# Binder mutations against S-phase kinase-associated protein 1A

The target is S-phase kinase-associated protein 1A: MSDAAAPAQDAPAQEDLRKVNLVSMDGDSFEVSRSVAAMSELVKTLISDDADDDEVQEIPLPNVKSPVLSKVIEFCSQHHNSPMREIEKPLKSADMHDVVSDWDANFVDIEQEILFELILAANYMDIKSLLDLACAKVASMIKGKTPQEIRETFNIVNDFTPEEEAQIREENKWCEEA

Starting binder: PTVEEKEDRIIRRAARRLEESGESPVAIMKSEFVRLLEALGGEPEDVIIDSFMAVLRRLAPLLAEWLARQ

The two are predicted to dock like this:
Amino acid sequence: MSDAAAPAQDAPAQEDLRKVNLVSMDGDSFEVSRSVAAMSELVKTLISDDADDDEVQEIPLPNVKSPVLSKVIEFCSQHHNSPMREIEKPLKSADMHDVVSDWDANFVDIEQEILFELILAANYMDIKSLLDLACAKVASMIKGKTPQEIRETFNIVNDFTPEEEAQIREENKWCEEA
Amino acid sequence: PTVEEKEDRIIRRAARRLEESGESPVAIMKSEFVRLLEALGGEPEDVIIDSFMAVLRRLAPLLAEWLARQ
């Protein structure tokens, strides 16, 4: 081990302040530092070290809508130099403020549609901590609920006629028989 | 069938629906979670939560890859 004399106060990683443009599915461009962008393993592999200092590289993200990409960038900006705590499994509480920081809990206190899109974006962009956080939020929505409450939580267009509901159950039974 | 076999069926059905139905990936994910809940009726809460997380972690890359091709 003999690194005890290393200057512990300096962040050993040079923060790369050069900019890249992340371009959403909608064509909106988001200028971020490479340090923030590198939270995404996908984007990190796409960043060219050969770019001139005065050239801002554009990195298209064709399956991430602008509202979702904005949320992703917010997360990466918060955590690129302050790593998120690991999330314990199994969850101890349905209240995210008991499981993660208040910032992280508030960050995922969002509409369900956006939450699921954020999960897809985090997986696509390979941002493990964001994926873990969003998945923990889904788990918290399940915890402590009856099966009927869980169905209501996730089935927001819950206007099935009795016939539609019966058909869905019939299709599921068919798929389960060997 | 085992919990794992039920999860596998959910994943295969989601993949087929994605290619054939024209439904959005989020809609498919939510409806398949309801189907998983039906298939896991009677299991303990911890098993249900673990299964949802396992399926979510397997579906997300499949749906994200499909989106990238559009």
């Amino acid at each position: 081990m003999s690194d005890a004399a290393a200057p512990a106060q300096d962040a050993p990683a040079q923060e790369d302040l050069r900019k890249v443009n992340l371009v959403s599915m909608d064509g909106d461009s988001f200028e971020v530092s490479r340090s923030v962008a590198a939270m995404s393993e996908l984007v990190k592999t796409l960043i060219s070290d050969d770019a001139d200092d005065d050239e801002v590289q554009e990195i298209p993200l064709p399956n991430v809508k602008s509202p979702v990409l904005s949320k992703v960038i917010e997360f990466c900006s918060q955590h690129h130099n302050s790593p998120m705590r690991e999330i314990e499994k199994p969850l101890k509480s349905a209240d995210m403020h008991d499981v993660v920081s208040d910032w992280d809990a508030n960050f995922v206190d969002i509409e369900q549609e956006i939450l699921f899109e954020l999960i897809l974006a985090a997986n696509y962009m390979d941002i493990k901590s964001l994926l873990d956080l969003a998945c923990a939020k889904v788990a918290s929505m399940i915890k402590g609920k009856t099966p009927q409450e869980i169905r209501e939580t996730f089935n927001i267009v819950n206007d099935f006629t009795p016939e539609e509901e019966a058909q869905i159950r019939e299709e599921n039974k068919w798929c389960e028989e060997a | 069938p085992t919990v794992e076999e039920k999860e596998d069926r959910i994943i295969r059905r989601a993949a087929r629906r994605l290619e054939e139905s024209g439904e959005s990936p989020v809609a498919i994910m939510k409806s398949e979670f309801v189907r998983l809940l039906e298939a896991l009726g009677g299991e303990p809460e911890d098993v249900i939560i673990d299964s949802f997380m396992a399926v979510l972690r397997r579906l997300a890359p499949l749906l994200a890859e499909w989106l990238a091709r559009q």

All structures and outcomes are computed rather than measured, reflecting how a structure prediction model rates each variant's interface.

## Contacts across the binder's three helices

Problem: Round 1 makes V26Y in helix 2, where the binder's valine rests on the target's Phe116. What does a larger, aromatic side chain do here?

Solution: By the model, the variant is less likely to bind, so the starting design remains the template. No reliable pose emerges, leaving it only a guess that tyrosine is too bulky.

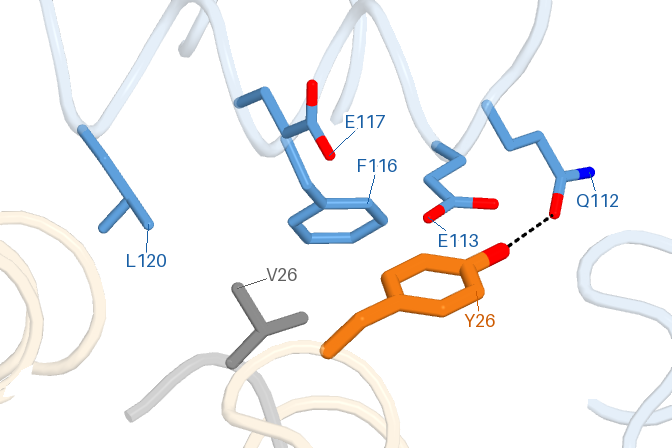
V26Y near target Phe116 and Leu120, with the old side chain gray, the new one orange and target residues blue. In every panel, a dashed line is a polar contact in that particular model; the text follows the consensus of the predictions, so the two can differ.

Problem: Arg9 in binder helix 1 lies against the target's Cys175. How does R9K fare in round 2?

Solution: Predicted binding is about the same, and the template stays. Lysine only grazes target Trp174 and Cys175, which suggests that arginine's closer contact contributes little.

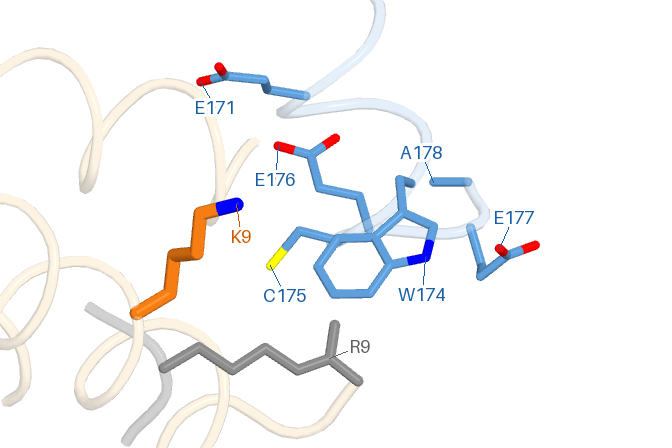
R9K beside target Trp174 and Cys175.

Problem: In helix 3, the binder's Arg57 forms a salt bridge with target Asp132 but also sits near the positive target Lys89. What follows from R57T in round 3?

Solution: The model sees no real change, so Arg57 is retained. The pose shifts, and threonine just reaches target Asn123. Losing an attraction and a repulsion together may roughly balance out.

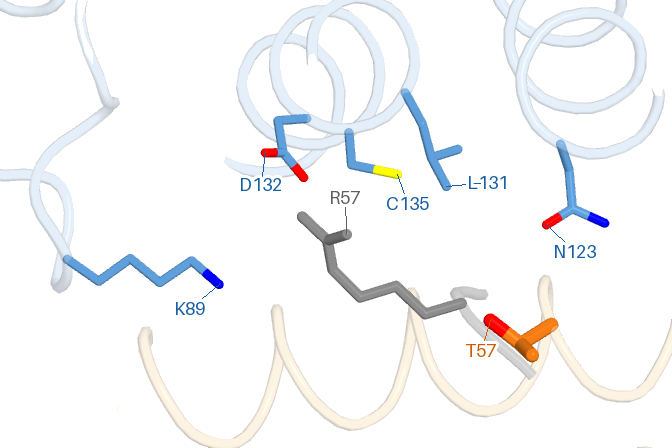
R57T with target Lys89, Asn123 and Asp132.

Problem: Round 4 introduces A60Y in helix 3, where the binder's alanine touches target Asn123. How does the interface respond?

Solution: The modelled chance of binding holds level, and the mutation is not adopted. Tyrosine meets target Asn123 and Tyr124, but the binder shifts, trading contacts elsewhere in a way that may offset any gain.

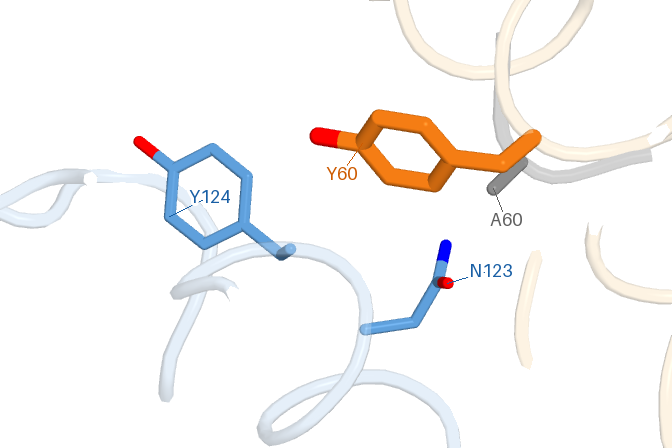
A60Y near target Asn123 and Tyr124, with the old binder laid onto the new pose.

Problem: Binder Glu38 in helix 2 pairs with target Arg151, while binder Glu45 in helix 3 pairs with target Lys143 and hydrogen-bonds to the backbone of target Gly144. What does E38R/E45I do in round 5?

Solution: The model finds this variant far less likely to bind, and it is discarded. There is no dependable pose to inspect. Removing both acids from opposite basic target residues is a plausible cause, though this round cannot separate the mutations.

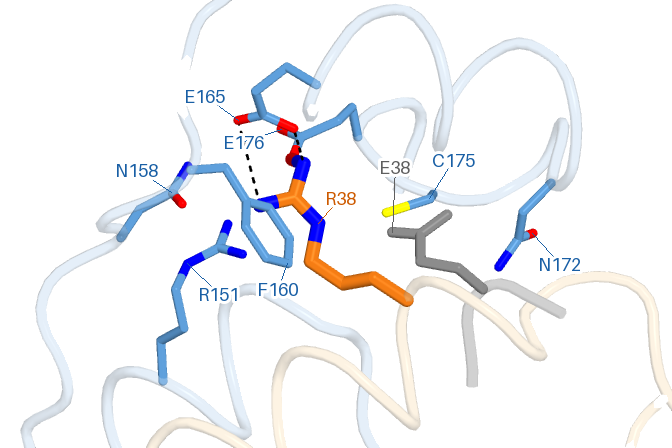
E38R with target Arg151, Phe160 and Glu165.

## The end of helix 3 and the face of helix 2

Problem: Late in helix 3, the binder's Ala64 touches target Tyr124, and its backbone hydrogen-bonds to target Asn63. What is the effect of A64N in round 6?

Solution: Binding becomes far more likely, by the model, and this variant is the new template. Asparagine stays against Tyr124 and hydrogen-bonds to the target's Asn123 and Leu120 backbone. Its amide can both donate and accept hydrogen bonds, probably satisfying polar groups that alanine's methyl cannot.

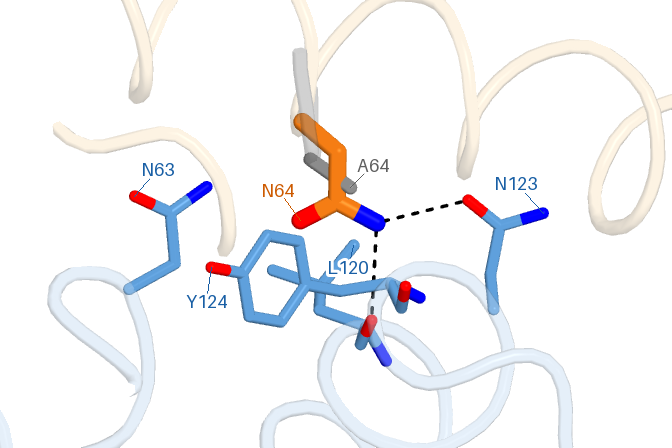
A64N among target Asn63, Leu120, Asn123 and Tyr124.

Problem: In this template, Val26 of helix 2 contacts target Phe116 and Glu117. Does V26I, in round 7, make a difference?

Solution: The prediction hardly moves, so valine stays. Isoleucine touches the same residues, suggesting that this spot takes either branched aliphatic side chain more readily than tyrosine.

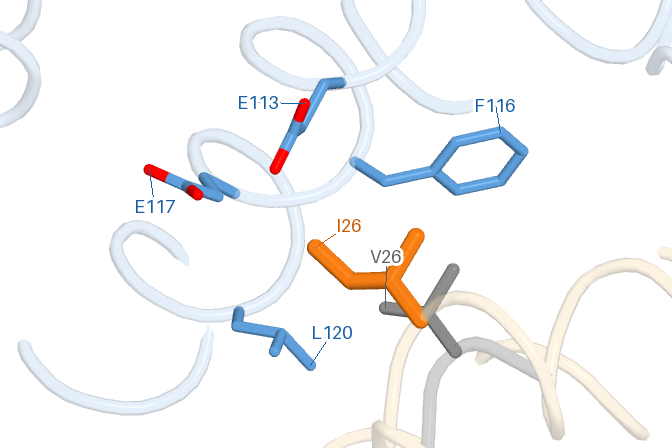
V26I against target Phe116 and Glu117.

Problem: Round 8 tries R35W in helix 2, where the binder's arginine leans on target Ile168 and hydrogen-bonds to target Asn172. What is the result?

Solution: By the model, the variant is about as likely to bind, and the template is unchanged. Tryptophan spreads over target Ile168, Arg169 and Asn172, so broader packing may make up for the missing hydrogen bond.

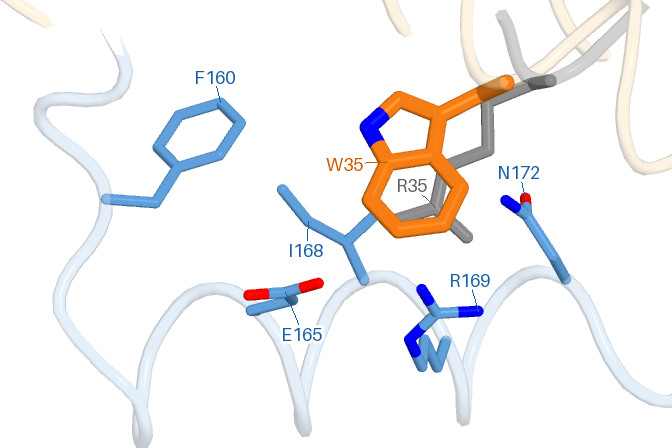
R35W alongside target Ile168, Arg169 and Asn172.

## Along helix 3

Problem: Binder Ile49 nestles against target Ala139, Ile142 and Lys143, and binder Asn64 hydrogen-bonds to target Leu120 and Asn123. What comes of I49Y/N64Y in round 9?

Solution: The predicted likelihood of binding falls steeply, and neither mutation is kept. Tyr49 contacts target Lys89, Leu91 and Ala139, while Tyr64 lies against target Asn63, Leu120 and Tyr124 without hydrogen bonds. The lost bonds, the altered packing at position 49, or both could be responsible.

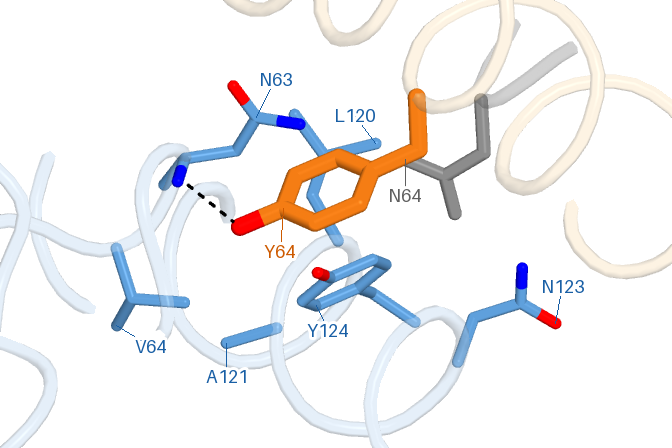
N64Y with target Asn63, Leu120, Asn123 and Tyr124.

Problem: Round 10 makes I49L alone, putting an isomer in place of the isoleucine that touches target Ala139, Ile142 and Lys143. How does it compare?

Solution: The model rates it less likely to bind, so Ile49 remains. Leucine reaches Ala139 and Ile142 but not Lys143, and binder Leu37 loses contact with target Pro147 and Arg151. Side-chain shape seems to matter here, beyond hydrophobicity.

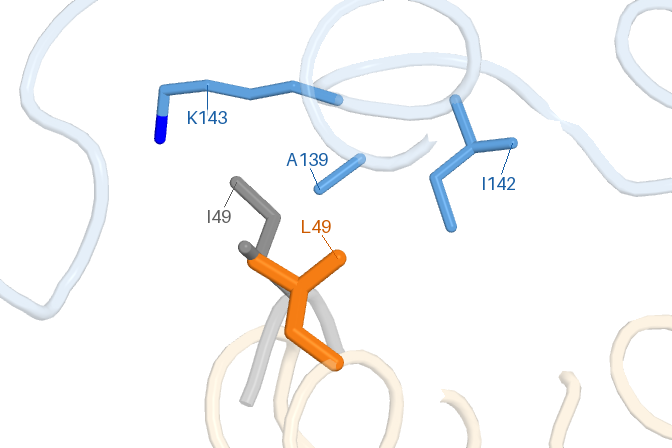
I49L facing target Ala139, Ile142 and Lys143.

Problem: The binder's Glu45 makes a salt bridge to target Lys143 and a hydrogen bond to the target's Gly144 backbone. What happens with E45A in round 11?

Solution: This variant is much less likely to bind, by the model, and is set aside. Alanine has no stable target contact, and the pose shifts. The carboxylate probably anchors this end of the helix, and its loss could also explain round 5.

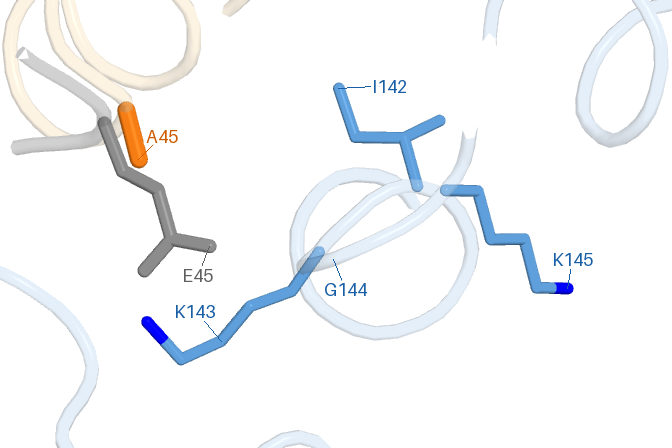
E45A near target Lys143 and Gly144.

Problem: Round 12 returns to the binder's Ala60, which rests on target Asn123. What does A60D do?

Solution: Modelled binding becomes far less likely, so alanine is retained. Aspartate only brushes target Asn123 and Tyr124, and in the shifted pose binder Val26 and Met29 leave target Phe116. Since tyrosine is tolerated here, an unpartnered charge is a likelier cause than size.

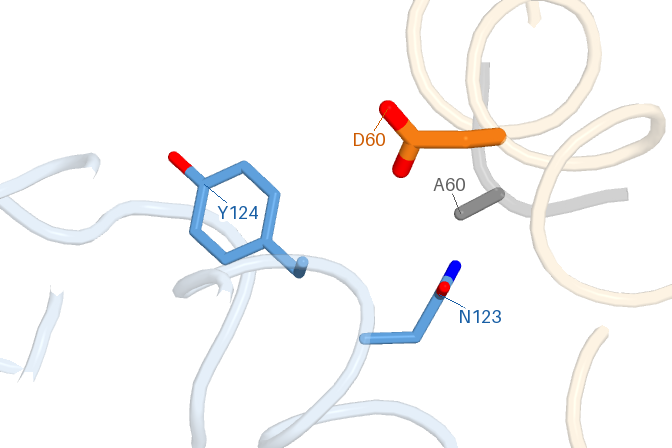
A60D beside target Asn123 and Tyr124, with the old binder superimposed on the new pose.

## Around target Phe116, Asn123 and Arg151

Problem: Phe33 in binder helix 2 sits against the target's Phe116. How does F33L fare in round 13?

Solution: The variant is more likely to bind, by the model, and becomes the template, with Asn64 carried along. Leucine still touches Phe116, while binder Met53 swaps target Val138 for Ala136. A smaller hydrophobic side chain may fit more easily, but the contacts give no clear explanation.

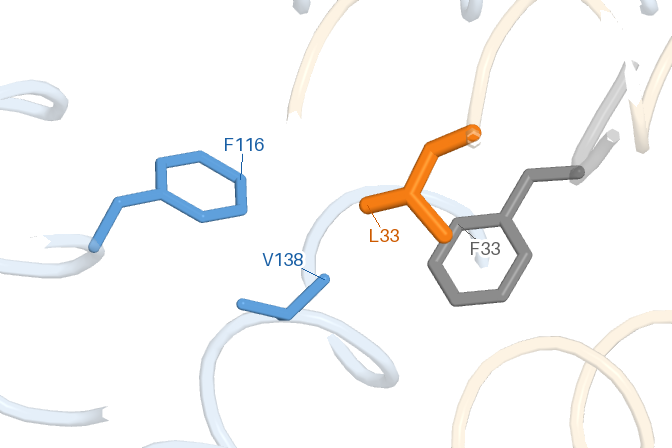
F33L with target Phe116 and Val138.

Problem: Round 14 makes P1N/N64S. The binder's N-terminal Pro1 has no lasting target contact, whereas its Asn64 hydrogen-bonds to target Asn123 and the Leu120 backbone. What is the outcome?

Solution: The model judges binding much less likely, and the template stands. Asn1 finds no steady partner. Ser64 keeps the bond to Asn123 but not the backbone bond, perhaps because it is too short. That loss is the likelier cause, although the mutations are not tested separately.

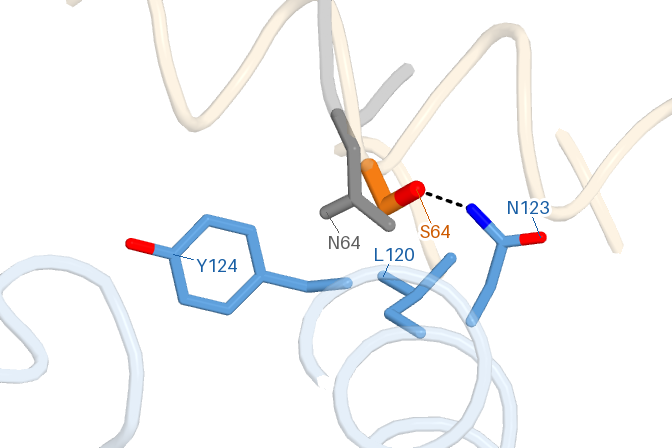
N64S next to target Leu120, Asn123 and Tyr124.

Problem: Binder Arg17 in helix 1 has no consistent target partner, and binder Glu38 in helix 2 forms a salt bridge with target Arg151. What does R17Q/E38N bring in round 15?

Solution: Predicted binding is essentially unchanged, and neither mutation is adopted. Neither new residue holds a target contact, so the salt bridge to Arg151 appears dispensable.

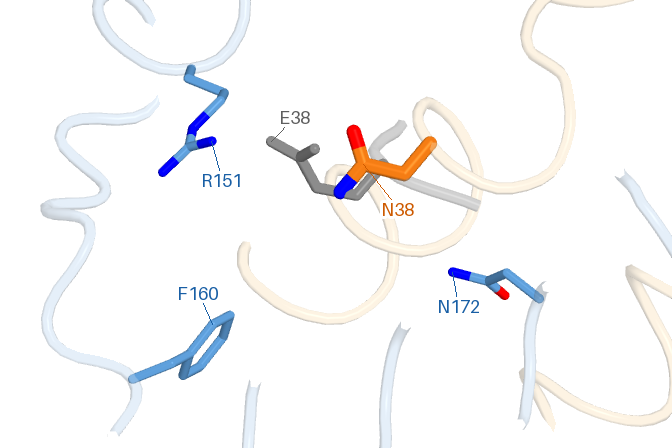
E38N with target Arg151, Phe160 and Asn172.

Problem: Round 16 applies N64A to the helix 3 asparagine that engages target Leu120, Asn123 and Tyr124. How does alanine do now that the template carries Leu33?

Solution: By the model, the variant is far less likely to bind, so Asn64 stays. Alanine touches Asn123 and Tyr124 but makes neither hydrogen bond, and binder Leu33 loses target Phe116. This mirrors round 6 and supports the inference that the amide's bonds matter.

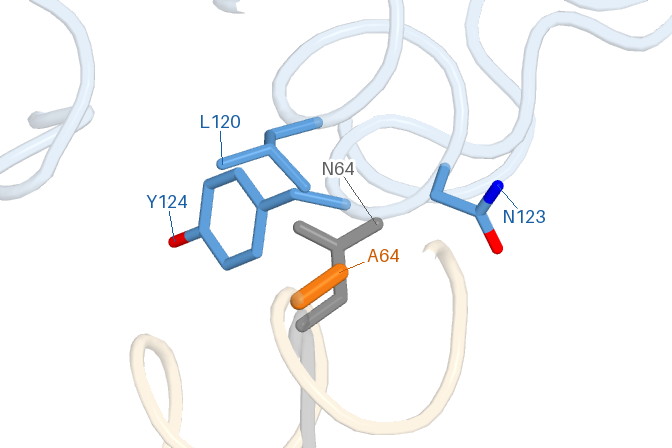
N64A near target Leu120, Asn123 and Tyr124, with the old binder overlaid on the new pose.

Problem: Near the end of helix 3, the binder's Leu67 makes only glancing contact with target Asn63. What does L67K do in round 17?

Solution: The computed likelihood of binding is much the same, and the template keeps leucine. Lysine rests on Asn63 and hydrogen-bonds to its backbone, but at the interface's edge, competition from water may make that bond worth little.

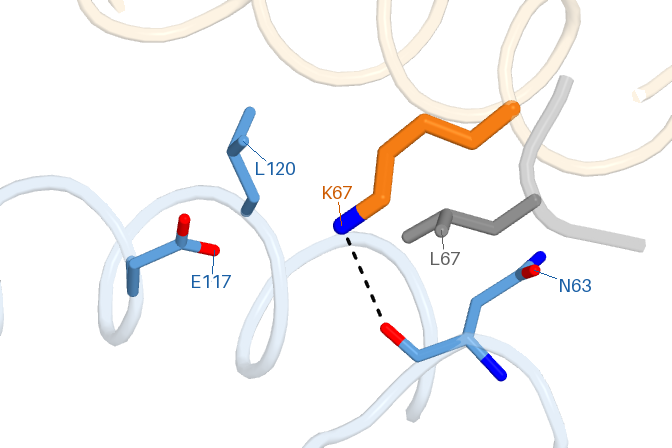
L67K with target Asn63, Glu117 and Leu120.

Problem: Binder Leu37 in helix 2 contacts target Pro147 and Ile150, and binder Pro61 in helix 3 touches target Asn123. What results from L37V/P61S in round 18?

Solution: Binding is more likely, by the model, and both mutations enter the template. Val37 keeps Ile150, binder Val34 gains contact with Pro147 and Ile150, and Ser61 hydrogen-bonds to Asn123. Repacking, the new bond or removing a proline from a helix could each help, so neither mutation earns sole credit.

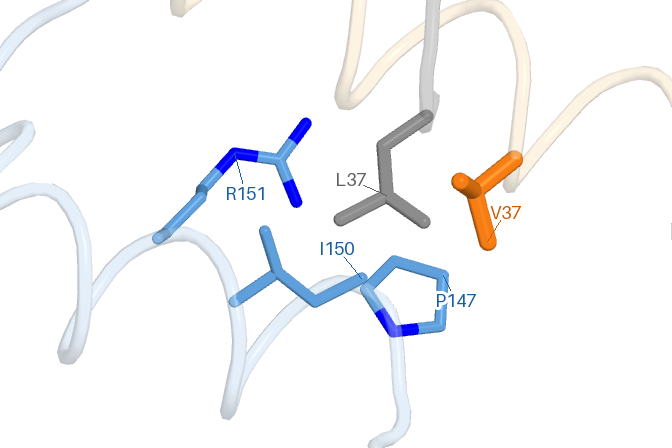
L37V beside target Pro147, Ile150 and Arg151.

## The whole interface

The best design carries F33L/L37V/P61S/A64N and is predicted to be far more likely to bind than the start: PTVEEKEDRIIRRAARRLEESGESPVAIMKSELVRLVEALGGEPEDVIIDSFMAVLRRLASLLNEWLARQ

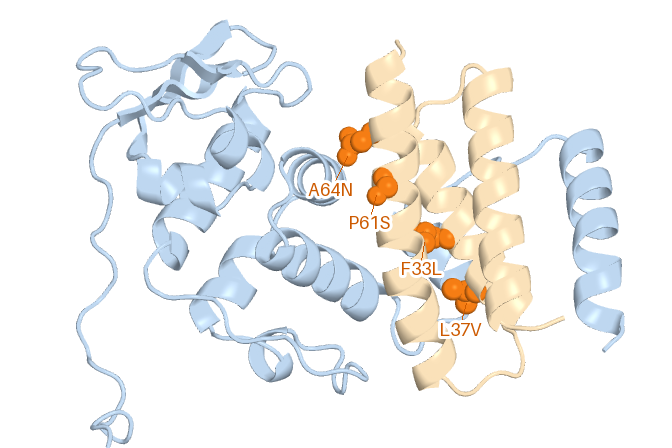
The final complex, with the target pale blue, the binder pale orange and side chains that differ from the start as orange spheres.

The predictions favor two polar anchors on binder helix 3. Position 64 does best as asparagine, bonding to both the target's Asn123 and its Leu120 backbone. Position 45 does best as glutamate, engaging target Lys143 and Gly144. Between them, isoleucine is preferred at 49, and binder Phe52, Met53 and Leu56 cover a hydrophobic target patch around Cys135, Val138 and Ile142, though no round tests those three.

On helix 2, the model favors moderately sized aliphatic side chains: valine or isoleucine at 26, leucine at 33, and valine at 37 when paired with serine at 61 in helix 3. Binder positions 9, 35, 57 and 67 tolerate the mutations tried, as does 38 with asparagine. The predictions argue against tyrosine at 26, leucine at 49, aspartate at 60, and giving up either polar anchor.